# Editing a helical minibinder against a bacterial COQ10 START domain

The target was a bacterial coenzyme Q-binding protein containing a COQ10 START domain.

Target sequence: MTTDVLPATIDLHRPLKRATFELSTTAWLPQSVDEVFPFFGDAHNLDILTPPWLRFAILTPKPIPMHAGTLIDYRISLRGLPMRWRTRISLWEPNRRFVDEQLRGPYLEWIHTHTFEPLDGGTLMKDTVRYRVPGGGLVNRFFVQHDVERIFRYRLEALRRHFGCGPSPHDRDVAVRRLR

Its site comprised strand and loop segments around L78–R84 and Q102–L108, together with a loop and helical stretch from P134 to D147. The binder had 68 residues arranged in two helices.

Starting sequence: NDDEEEIDRSEYDALEFLVKLVKEALKQIENDPELSEEEKEEAKKEFKRMLRRARARIRKLRRRMRRR

All structures were modelled, and each edit's effect on binding was judged by calculation rather than experiment. Every round began from the working design, the best so far, and was compared with it. The starting binder could not be placed on the target with confidence.

## The middle of the interface

Round 1 introduced F17Y/D32N, and predicted affinity rose. The binder now had a defined position, with its Y17 against target L78, L81 and P106, while its loop residue N32 only grazed target F142. Tyrosine offers a ring for nonpolar neighbours plus a polar tip, making it the likelier contributor, though the edits were not separated. Both were kept.

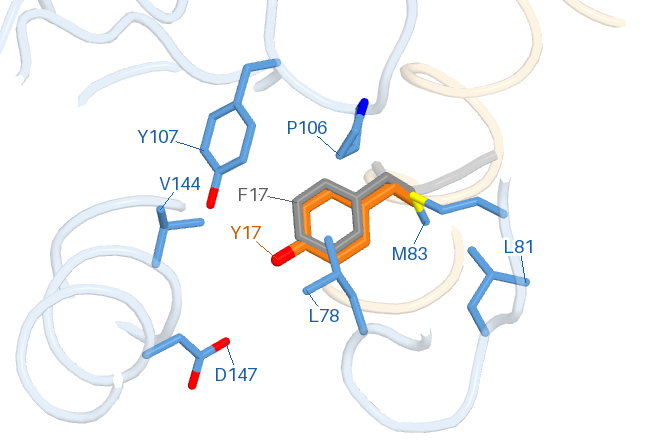
F17Y near target L78, L81 and P106, with the old side chain gray, the new one orange and target residues blue. The close-ups each come from a single predicted structure, whose polar contacts are dashed; the text follows the consensus of the predictions, so the two can differ.

In round 2, Y17F/F47Y lowered predicted affinity. No reliable placement remained. The pair removed a hydroxyl at binder position 17 and added one to binder F47, which had rested on target L138 and F142. Either change could have been responsible.

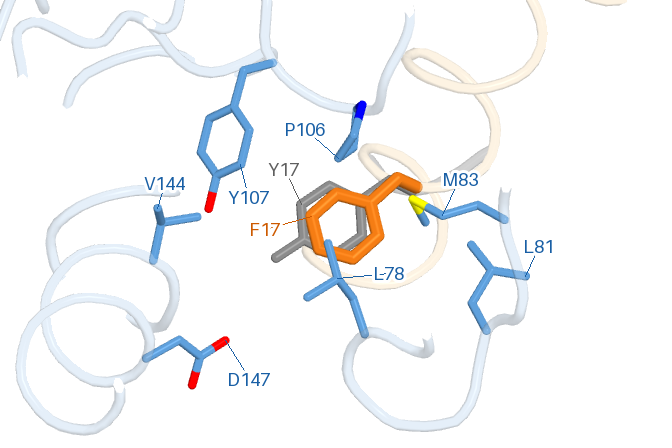
Y17F laid onto the earlier pose, near target L78, L81 and P106.

A14S/A43D, in round 3, was strongly favored by the calculation and carried forward. Binder S14 touched target P106 as alanine had, whereas D43 gave up alanine's contact with target L138. Elsewhere, binder Y17 gained target P134 and binder Q28 reached target F143, suggesting that the gain came from a better overall seating.

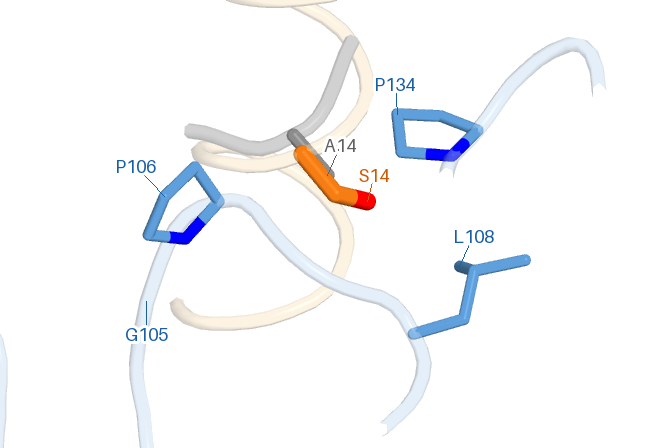
A14S beside target G105, P106, L108 and P134.

Round 4 tried D13N/F47M, and predicted affinity fell sharply. The model no longer settled on a pose. Asparagine lacked the charge behind binder D13's salt bridge to target R104, and methionine removed the ring lying against target L138 and F142. Both were plausible causes.

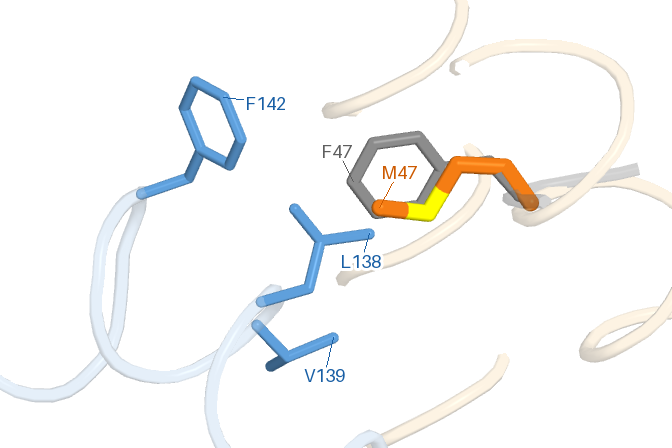
F47M near target L138, V139 and F142.

## Along the two helices

With R9K in round 5, predicted affinity was essentially unchanged. Lysine, like arginine, lay against target R104 and held a positive charge near it, so the chemistry changed little. The working design retained R9.

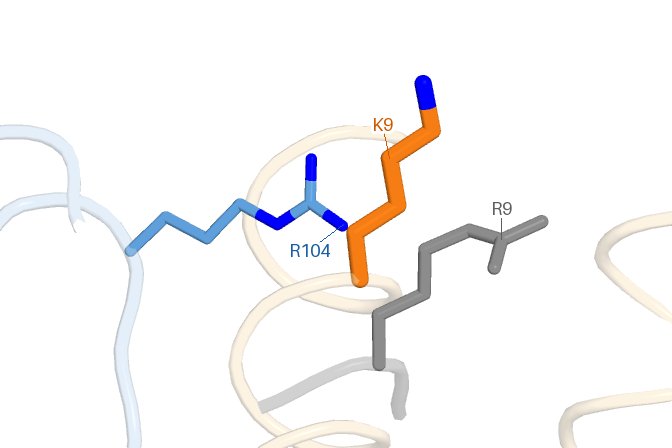
R9K beside target R104.

L51Y, in round 6, left predicted affinity about level. Neither side chain made lasting contact with the target from this position on the binder's second helix. The edit was not adopted.

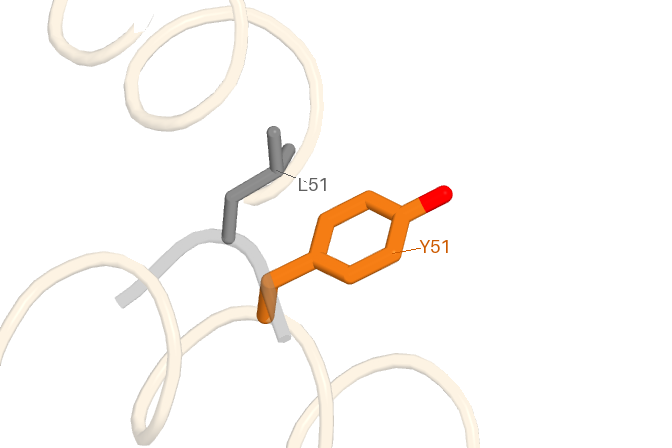
L51Y, with no target residue close enough to be drawn.

Round 7 made E24F, which the calculation strongly disfavored. The ring kept glutamate's contact with target F143 and added one with R79, but binder Q28 lost F143. A bulky, rigid side chain may have disturbed the neighbouring fit.

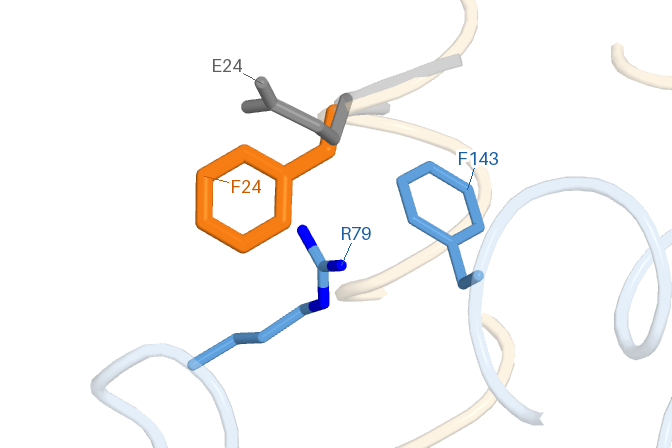
E24F near target R79 and F143.

## The first helix around target R104

Predicted affinity was lower with D13E in round 8. The salt bridge to target R104 survived, the longer side chain reached target G105, and binder S14 gained a hydrogen bond to the backbone of target Y107. These contacts did not explain the decline, and D13 stayed.

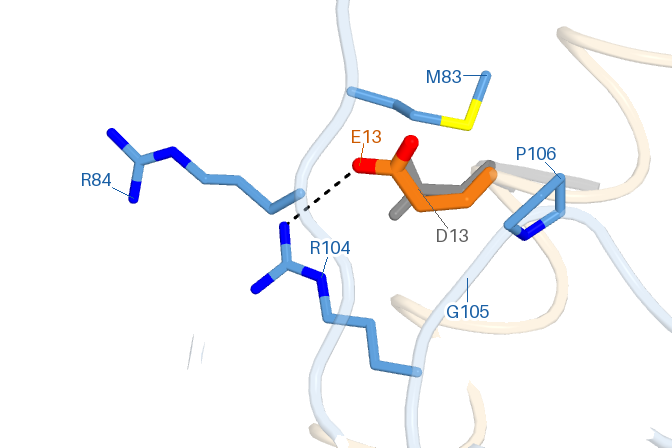
D13E near target R104, G105 and P106.

For round 9 the edit was E6L, and predicted affinity was higher. The binder traded a salt bridge with target R86 for packing against target L103 and R104. Covering leucine and the nonpolar stem of arginine may have been worth more than an ion pair, which competes with water. L6 joined the working design.

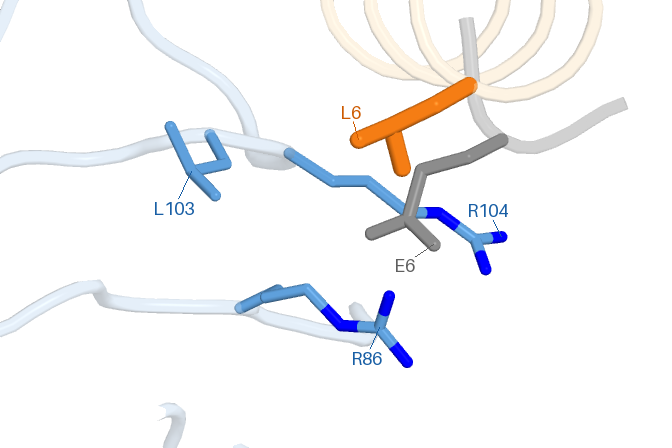
E6L near target R86, L103 and R104.

## From the target's P106 loop to F143

Round 10 combined S14L/Y17F/Q28E, and predicted affinity dropped steeply. The pose became uncertain. Previously, binder S14 had touched target P106, Y17 had nestled among L78, L81, P106, P134 and V144, and Q28 had lain on F143. Added bulk, a missing hydroxyl or a new charge could each have interfered.

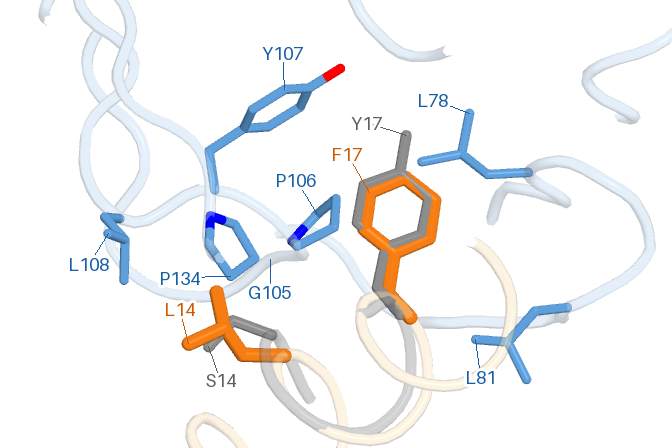
S14L and Y17F near target L78, L81, P106 and P134.

E24K followed in round 11, with much lower predicted affinity. Binder E24 had by then formed a salt bridge with target R79, and lysine put a like charge there while still touching F143. Binder Y17 also lost target P134. Repulsion and shifted packing apparently outweighed new hydrogen bonds from binder S14 to the target's G105–Y107 backbone.

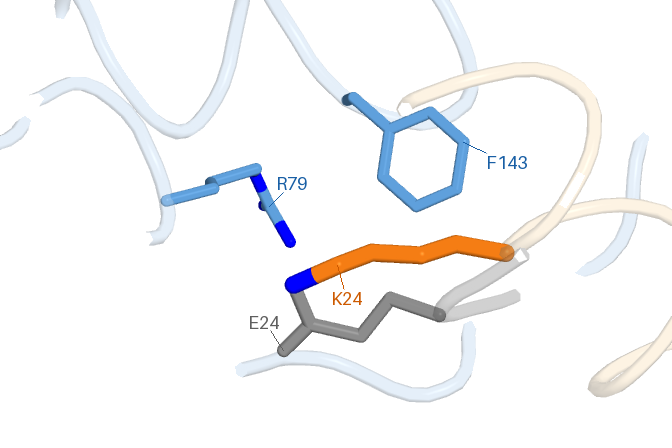
E24K beside target R79 and F143.

The calculation heavily disfavored S10L/L18A/E46I in round 12. It found no dependable pose. Binder S10 had touched target R104 and hydrogen-bonded to the G105 backbone, a bond leucine's side chain cannot make. Alanine shortened binder L18, which had reached target P134, and isoleucine replaced binder E46 against target L138. Their shares of the loss were unresolved.

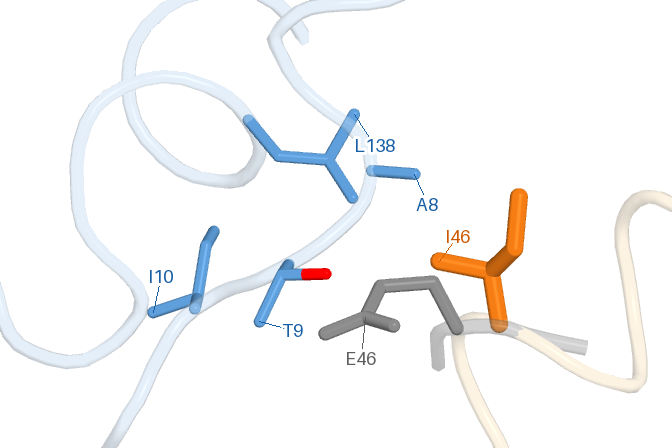
E46I laid onto the earlier pose, near target A8, T9, I10 and L138.

Round 13 brought R9K/D13E/L21R and a large fall in predicted affinity. Placement was again unreliable. Of the edits facing target R104, R9K alone had been neutral and D13E alone unfavorable. L21R probably added to the cost by putting a charge where leucine had covered target V139 and F143.

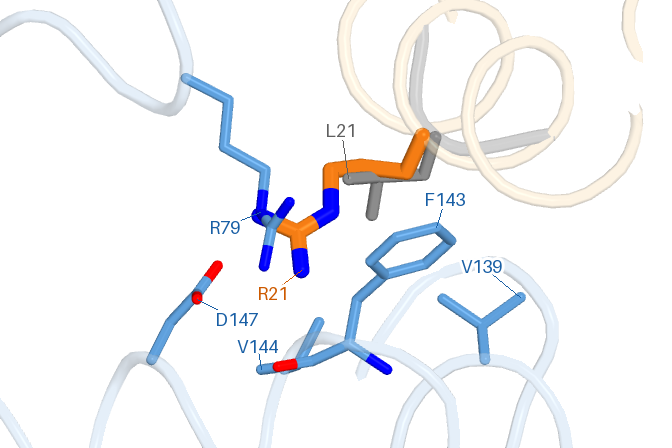
L21R laid onto the earlier pose, near target V139, F143 and V144.

## The helix ends and their connecting loop

In round 14, E24L/E42R/L51Y raised predicted affinity, and all three edits were retained. Binder L24 lay against target R79 and F143, giving up glutamate's salt bridge, while binder K20 stopped packing on R79. Binder positions 42 and 51 had no persistent target contact before or after, and L51Y alone had been neutral. This pointed to L24, without proving it: leucine may supply nonpolar surface without phenylalanine's bulk or lysine's charge.

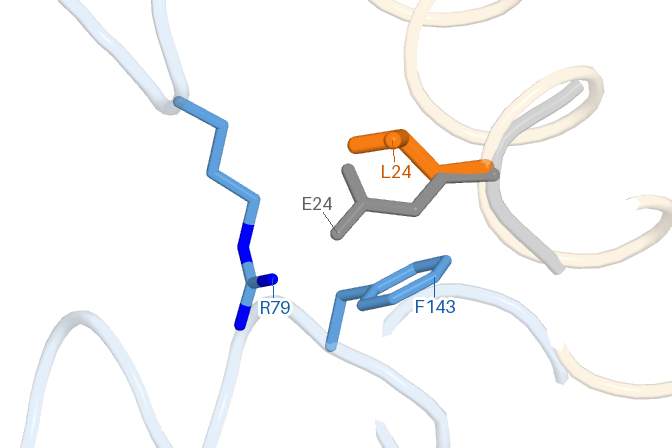
E24L beside target R79 and F143.

Round 15 tested E30D, which was favored by the calculation and kept. This binder loop residue made no stable target contact in either form. Elsewhere, binder L35 gained target F142, D43 gained L138, and R42 approached the like-charged R141. Binder L21, A25 and Q28 lost target V139, F142 and F143, respectively. The shorter side chain may have adjusted the loop, but this mixed exchange gave no clear explanation.

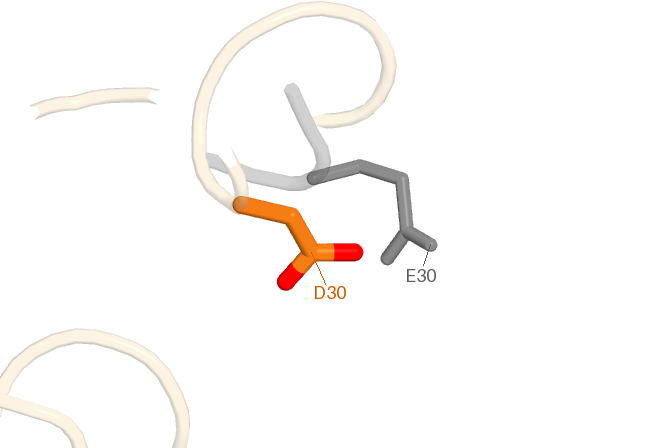
E30D with the old binder laid onto the new pose, and no target residue close enough to be drawn.

With E46K in round 16, predicted affinity was far lower. The binder adopted a different pose, with lysine against target L108 and P134, whereas glutamate had touched L138. The charge reversal may have destabilized the earlier arrangement.

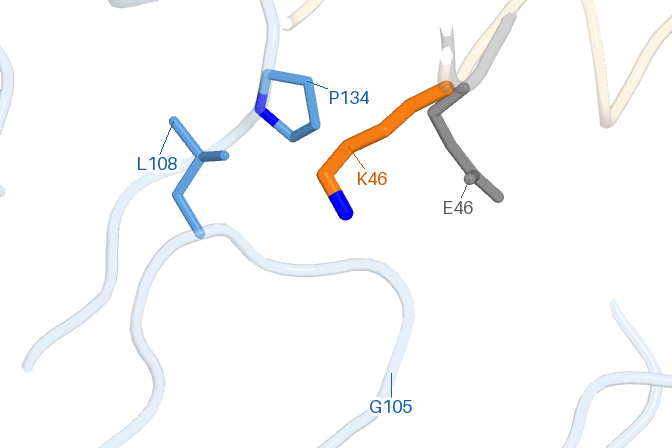
E46K with the old binder laid onto the new pose, near target G105, L108 and P134.

## The interface as a whole

The best design came from round 15 and carried E6L/A14S/F17Y/E24L/E30D/D32N/E42R/A43D/L51Y. Its interface was confidently modelled, and its predicted affinity was far higher than at the start.

Final sequence: NDDEELIDRSEYDSLEYLVKLVKLALKQIDNNPELSEEEKERDKKEFKRMYRRARARIRKLRRRMRRR

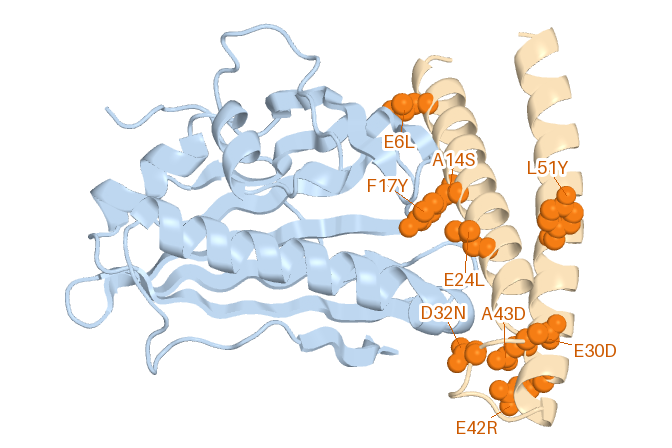
The final complex, with the target pale blue, the binder pale orange and side chains differing from the start as orange spheres.

The predictions favored a largely nonpolar interface centred on binder Y17, which met target L78, L81, P106, P134 and V144. Binder L18 covered target P134, and L21, L24 and A25 covered F143. Binder I29, L35, F47 and M50 contacted the target's L138–F142 face. Many of these preferences were inferred from contacts or combined edits.

Around target R104, the calculations favored binder leucine at 6 and aspartate over glutamate at 13. They also supported small polar residues at 10 and 14, beside target G105 and P106. On the second helix, the favored design had acidic residues at 43, finally salt-bridged to target R141, and at 46, against L138.

The clearest things to avoid, by prediction, were phenylalanine or lysine at binder position 24 and lysine at 46. Combinations that replaced binder Y17, L21 or F47 were also disfavored, and extra contacts alone did not ensure higher predicted affinity.